Biochemist: The target is L-aspartate/glutamate-specific racemase from Pseudomonadota, with the sequence MRLLGVLGGMSWESTVTYYQLLNRGVRERLGGLHSAPLLLHSVDFAGIAALQHAGDWDEAGRQLASAAQGLERAGAGALLLATNTMHKVAAAIEAAVDIPLLHIGDAVGEALRAQGVTRAALLGTRFTMQEAFYRERLGERYGIEVLVPDAAGMEEIDRVIYQELCQGRFLDASRAFYLDELERLKDRGAQAAILGCTEIGLLLEGVEAPLPLVDSGERHVAMGLEWLLGR

The starting minibinder is MEELIEAAEAVLAEHGGMLSPEVKERLRELIELVREQAQRLEENGDDDDDDRFFFYFLLDNLFVAARFAYRLVEEAERRQ

Predicted structure:
Amino acid sequence: MRLLGVLGGMSWESTVTYYQLLNRGVRERLGGLHSAPLLLHSVDFAGIAALQHAGDWDEAGRQLASAAQGLERAGAGALLLATNTMHKVAAAIEAAVDIPLLHIGDAVGEALRAQGVTRAALLGTRFTMQEAFYRERLGERYGIEVLVPDAAGMEEIDRVIYQELCQGRFLDASRAFYLDELERLKDRGAQAAILGCTEIGLLLEGVEAPLPLVDSGERHVAMGLEWLLGR
Amino acid sequence: MEELIEAAEAVLAEHGGMLSPEVKERLRELIELVREQAQRLEENGDDDDDDRFFFYFLLDNLFVAARFAYRLVEEAERRQ
């Protein structure tokens, strides 16, 4: 196995999720007492939040780039950023090290390209569906056009995530709504659907969706696991 | 925004007795940060990309913390 560097603490709860999934994934593939060989740099959340509150993205980027360089010096062969939103400074991290950053957009883009997908639906929080970092990475690097629901659809998708899925509530009416939105996006030419939130996968578990589903978090962890395993 | 705050407050109100003081305080702190930033966006308008991004950063962190707290409640209930 190779050594993976993890930039975490944004938040520590998100970092715990990545840590668990990487370790469980290694155990699942190798069995026995195997676990994931990781270096973790967990930042102080308050410090990063204060920089963002002040709008000091240059300093936030420098601190994460410095942490990345520390992980590289300690022997990490690749980096994984255990948060979605901080991919905003991914370029500063990539510029600071010679080892690859395992970017969530690349994890999704590679999976979609392997399926021959050039147009993909995206379901997630309103922030995820509207923010450029998915669309730009997928469009520019993979030639994949991202389709999202209309404004009313986005509002209901977002509401279900925050009001129901956040609490582990998986309601039949909401499942039906998500399936209807996927059908509408399929009619607009989507060939697969990106799930920007793992809880959407749980909502749709056990039913046949009108499109192949690609969970972004699962693909990001899988990319880390393939790195760890030298594959 | 109000949907996520409502969900997080519901975890505290309906399940707070099953959560440690530290988990409850984490949620309250994140709720307060989200509210403060939402007010700043309303007062300054939403044309400042940095303020909007910080708002969404806080929202994402509140979502993860609330989901994490809810999983702890589910675990505690299974042990009963």

Structural biologist: Every structure and outcome here is computed, and none is measured.

Biochemist: Is L4F/R40G/F54L/F68M likely to harm binding?

Structural biologist: Yes, likely harmful, so we keep the start as the working design. There, binder Leu4 rests on target Tyr162, Arg40 hydrogen-bonds to target His53, and Phe54 and Phe68 cover patches around target Gln52 and Trp12. The candidate has no reliable pose, so no single edit can be blamed.

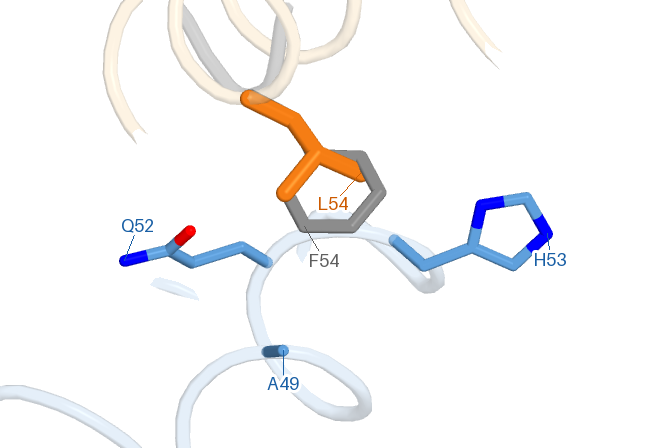
F54L beside target Ala49, Gln52 and His53, with the old side chain gray, the new one orange and target residues blue. The close-ups each come from a single predicted structure, whose polar contacts are dashed; the text counts only contacts that most of the models share.

Biochemist: With F53P/R71Y, would predicted binding get stronger?

Structural biologist: No, it would weaken. Binder Phe53 lies against target Trp57, Thr85, Lys88 and Phe127, while Arg71 only grazes the target. The new pose is uncertain, but proline removes the aromatic ring and may distort the third helix.

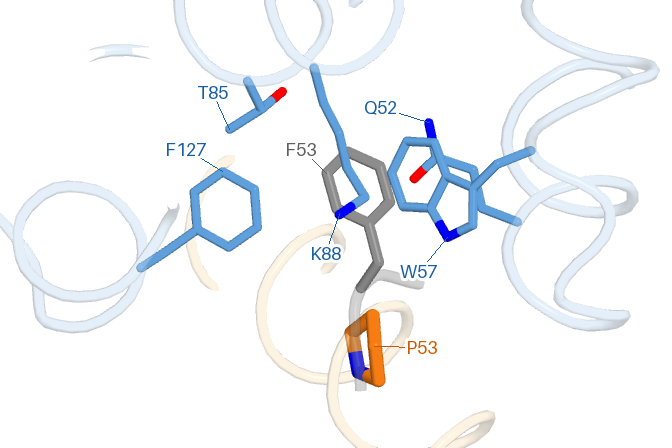
F53P with target Trp57, Thr85, Lys88 and Phe127.

Biochemist: Weaker or stronger in the model: L59E/A65N?

Structural biologist: Weaker. Binder Leu59 and Ala65 merely brush target Tyr162 and Glu13, and the candidate cannot be placed reliably, so contacts explain little. The polar replacements might disturb the binder's own packing.

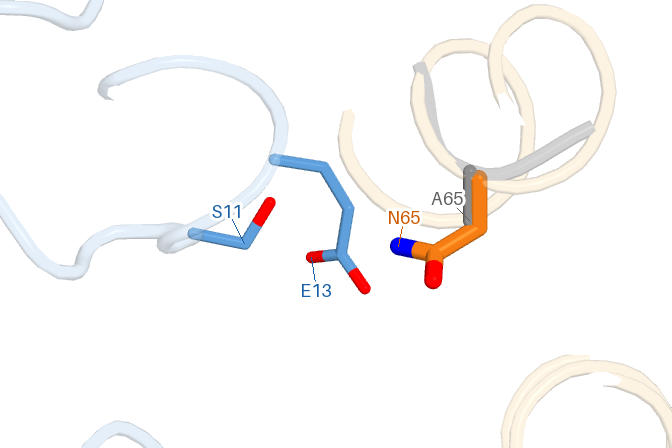
A65N near target Ser11 and Glu13.

Biochemist: Is predicted binding impaired by R40Q/D60Y?

Structural biologist: Yes, impaired, and the pose becomes uncertain. Glutamine may not reach target His53 as arginine does, and tyrosine may be too bulky where binder Asp60 meets target Thr85.

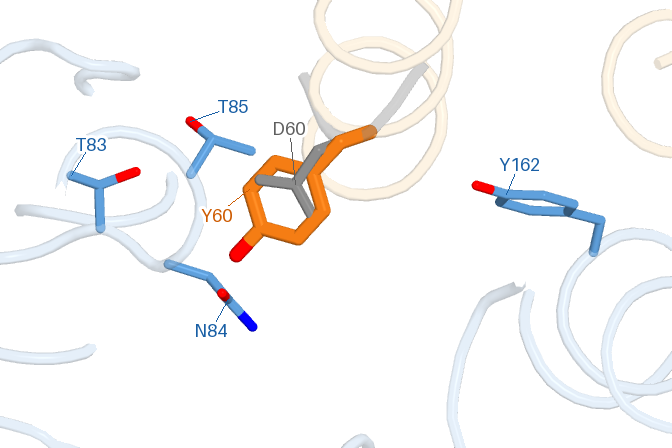
D60Y among target Thr83, Asn84, Thr85 and Tyr162.

Biochemist: Is computed binding gained or reduced with D50V/Y70F?

Structural biologist: Neither; it's about unchanged, and the working design stays. Binder Val50 still touches target Gly55 but loses aspartate's hydrogen bond to target Trp57. Lacking a hydroxyl, binder Phe70 gives up the bond to target Gln167's backbone. Those bonds appear dispensable.

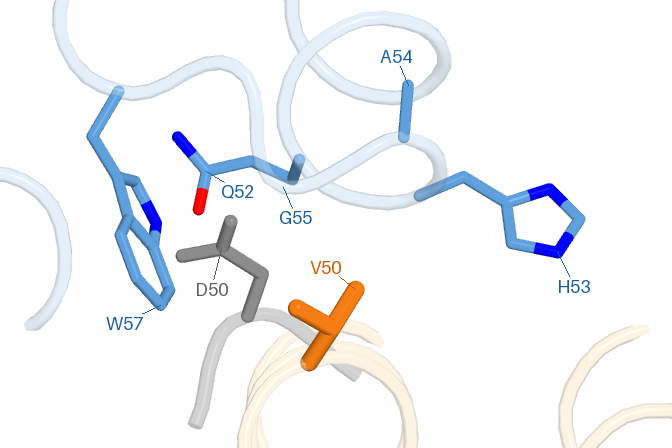
D50V near target Gly55 and Trp57.

Biochemist: Is L4M/D50F/L59P/F68H likely to be harmful?

Structural biologist: Yes, likely harmful, with no dependable pose. Proline at binder position 59 could kink the third helix, and histidine is more polar than Phe68, which rests on target Trp12, Glu13 and Val16. The edits' effects cannot be separated.

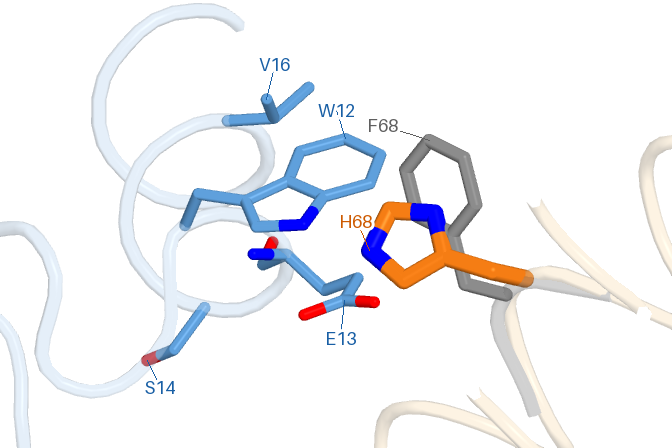
F68H laid onto the earlier design's pose, with target Trp12, Glu13 and Val16.

Biochemist: If the binder carried Y56W/L59T, would modelled binding strengthen?

Structural biologist: Yes, and this becomes the working design. Binder Tyr56 rests on target Phe127 alone, whereas tryptophan also reaches Thr85, Glu131 and Phe133. Binder Thr59, like the leucine, only skims target Tyr162. Binder Arg52 gains a salt bridge to target Glu131, though Phe53 leaves target Phe127. The broader ring plausibly helps, but the edits arrive together.

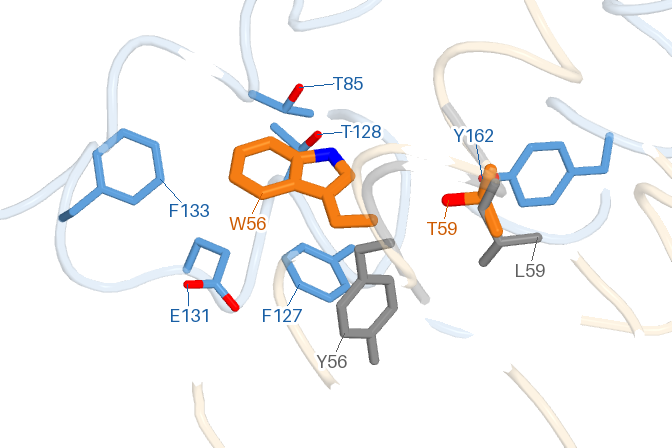
Y56W/L59T with target Thr85, Phe127, Glu131, Phe133 and Tyr162.

Biochemist: Is the prediction weaker or stronger for R40H/W56Y/F57T/V64I?

Structural biologist: Weaker. Binder His40 loses arginine's hold on target His53. Tyr56 hydrogen-bonds to target Thr128 but misses Phe133, and little Thr57 no longer reaches target Met10, Thr85 or Met86. Binder Ile64 adds contact with target Ser14, apparently too little to offset the smaller side chains elsewhere.

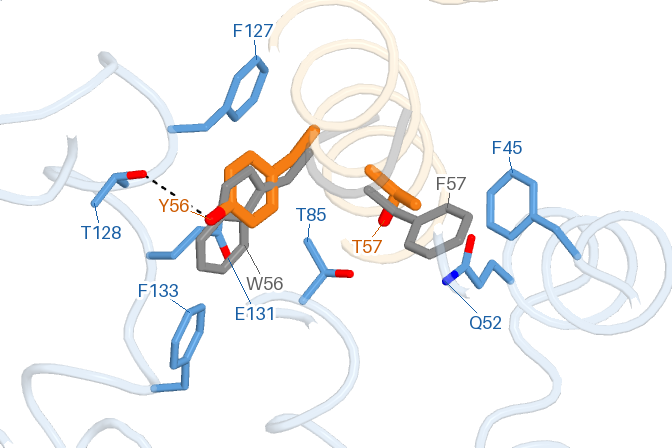
W56Y/F57T with target Phe45, Gln52, Thr85, Phe127, Thr128 and Phe133.

Biochemist: Does L4Y/N61I impair predicted binding?

Structural biologist: Yes. Binder Tyr4 keeps target Tyr162 and adds a hydrogen bond to Asp158. Binder Ile61 still touches target Ser11 and Phe45, but cannot replace asparagine's hydrogen bonds to that serine and its backbone. Leaving those polar groups unpaired may be the cost.

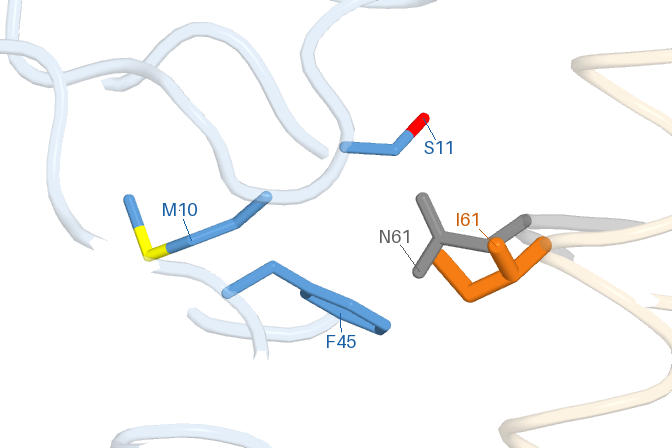
N61I beside target Met10, Ser11 and Phe45.

Biochemist: Is binding expected to be gained or reduced with W56V/D60L?

Structural biologist: Greatly reduced, and no trustworthy pose emerges. Valine probably cannot span the target surface from Thr85 to Phe133 as tryptophan does, while leucine replaces a charged group beside target Thr85 with a nonpolar one. Either could matter.

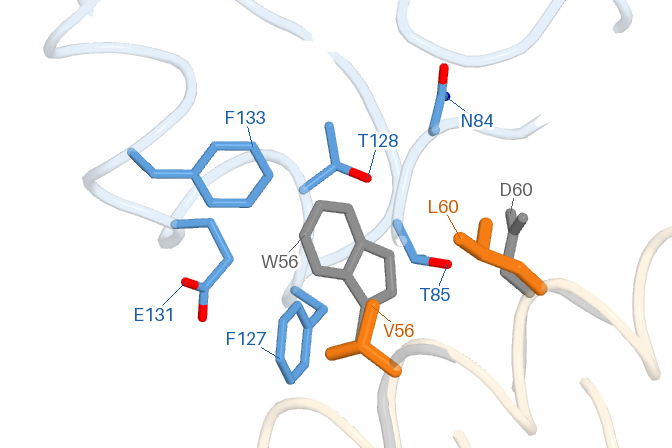
W56V/D60L laid onto the earlier design's pose, with target Thr85, Phe127, Glu131 and Phe133.

Biochemist: Is F57M/R67K likely to hurt binding?

Structural biologist: No, likely neutral, and it isn't carried forward. Binder Met57 retains target Phe45, Gln52 and Thr85, though not Met10 or Met86. Binder Lys67 preserves the salt bridge to target Glu199 but drops the bond to Cys166's backbone. A long hydrophobic side chain and a positive charge seem adequate substitutes.

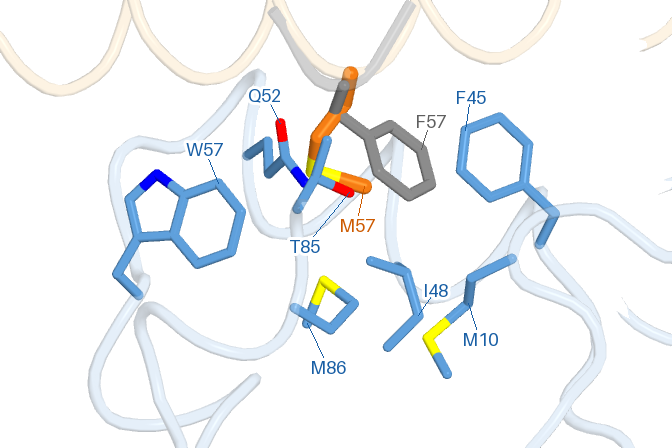
F57M with target Met10, Phe45, Gln52, Thr85 and Met86.

Biochemist: Would A66R/R67P strengthen binding in the model?

Structural biologist: No, it would weaken sharply, leaving the pose unresolved. Proline removes binder Arg67's charge, which pairs with target Glu199, and may break the helix. Arginine could also crowd the spot where binder Ala66 grazes target Cys166.

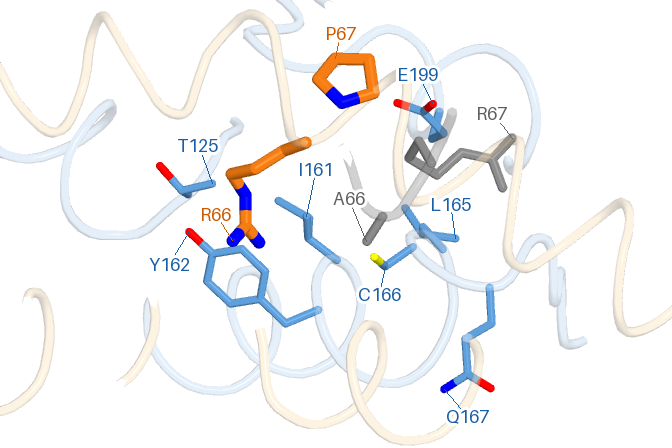
A66R/R67P laid onto the earlier design's pose, near target Cys166 and Glu199.

Biochemist: Weaker or stronger, as computed: F57L/F63Y/V64Y/A66L?

Structural biologist: Weaker. Binder Leu57 loses target Gln52 and Met86. Tyr63 hydrogen-bonds to target Glu199 but gives up Ile161 and Cys197, so a hydroxyl may suit that largely nonpolar patch poorly. Binder Tyr64 trades target Glu13 for Ser14, and Leu66 settles against target Cys166. No edit's share is clear.

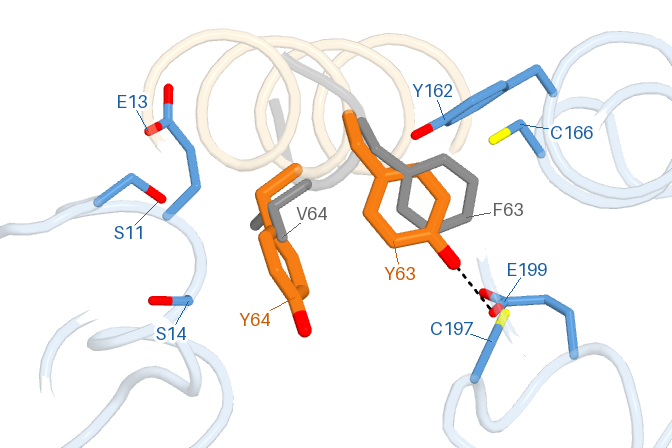
F63Y/V64Y with target Glu13, Ser14, Tyr162, Cys166, Cys197 and Glu199.

Biochemist: Is modelled binding impaired by A7T/F54H?

Structural biologist: Not at all; it's greatly enhanced, giving a new working design. Binder Thr7 keeps alanine's contact with target Cys166, adds Gln167 and hydrogen-bonds to Tyr162's backbone. Binder His54 covers target Ala49, Gln52 and His53 as phenylalanine does, while also hydrogen-bonding to Gln52. Both edits add polar pairing without sacrificing packing, which may explain the gain. Elsewhere, binder Asp50 trades its bond to target Trp57 for a salt bridge with Lys88, and binder Arg67 and Tyr70 lose their bonds to the target backbone.

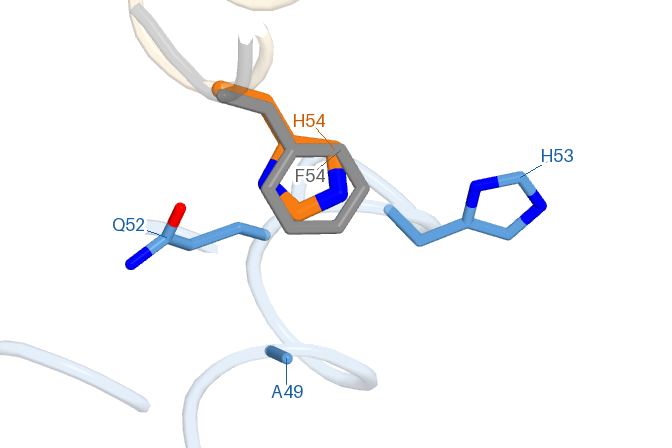
F54H with target Ala49, Gln52 and His53.

Biochemist: Is predicted binding gained or reduced with E3P/F55L/Y70W/E74N?

Structural biologist: Gained, and the edits are kept. Binder Asn74 hydrogen-bonds to target Gln167's backbone, which the glutamate scarcely approaches. Pro3, Leu55 and Trp70 retain their predecessors' target partners: Gln163, Phe127 and Gln167, respectively. Binder Glu6 gains a bond to target Gln163 and Thr59 meets target Phe127, while Phe68 leaves target Trp12. Proline is probably tolerated because it sits at a helix's start, where it disrupts little. Credit belongs to the set.

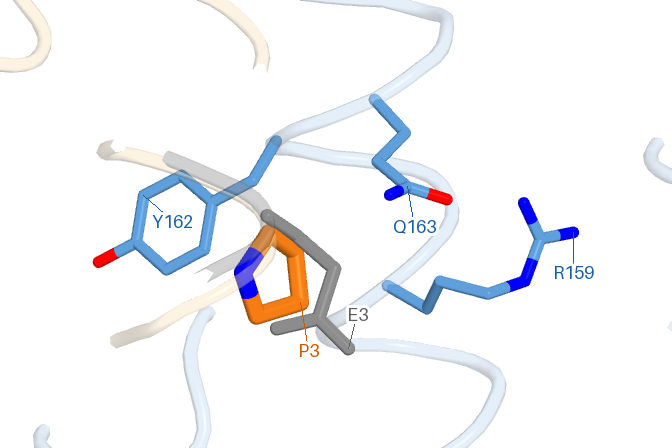
E3P near target Arg159, Tyr162 and Gln163.

Biochemist: Which design is best overall?

Structural biologist: That one, predicted to bind far better than the start, with a confidently modelled interface. It carries E3P/A7T/F54H/F55L/Y56W/L59T/Y70W/E74N and reads MEPLIETAEAVLAEHGGMLSPEVKERLRELIELVREQAQRLEENGDDDDDDRFHLWFLTDNLFVAARFAWRLVNEAERRQ

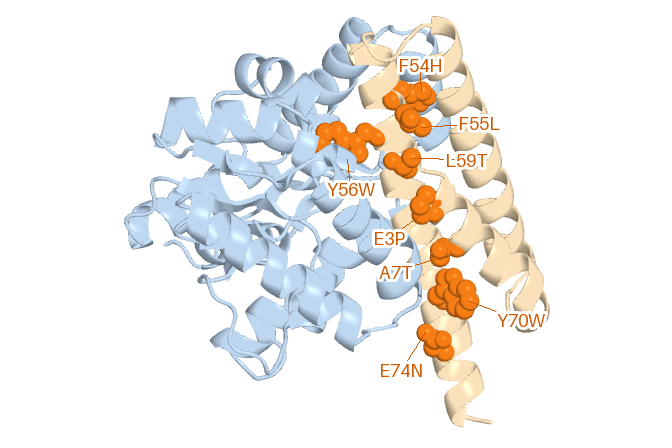
The whole final complex, with the target pale blue, the binder pale orange and side chains that differ from the start as orange spheres.

Biochemist: What does this target want from a binder?

Structural biologist: The predictions favor large hydrophobic side chains along the binder's third helix: Phe53 against target Trp57 and Lys88, Trp56 across target Phe127 and Phe133, phenylalanine or perhaps methionine at 57 against target Phe45, and Phe63 by target Ile161 and Cys197.

Around these, they favor polar groups with partners: binder Thr7 for target Tyr162's backbone, Arg40 for His53, His54 for Gln52, Asn61 for Ser11 and Asn74 for Gln167's backbone, plus a positive charge at binder position 67 for target Glu199.

They disfavor proline within the third helix, small side chains at binder positions 56 and 57, and bulky replacements for Asp60. Because every candidate combines edits, each single-position preference remains an inference.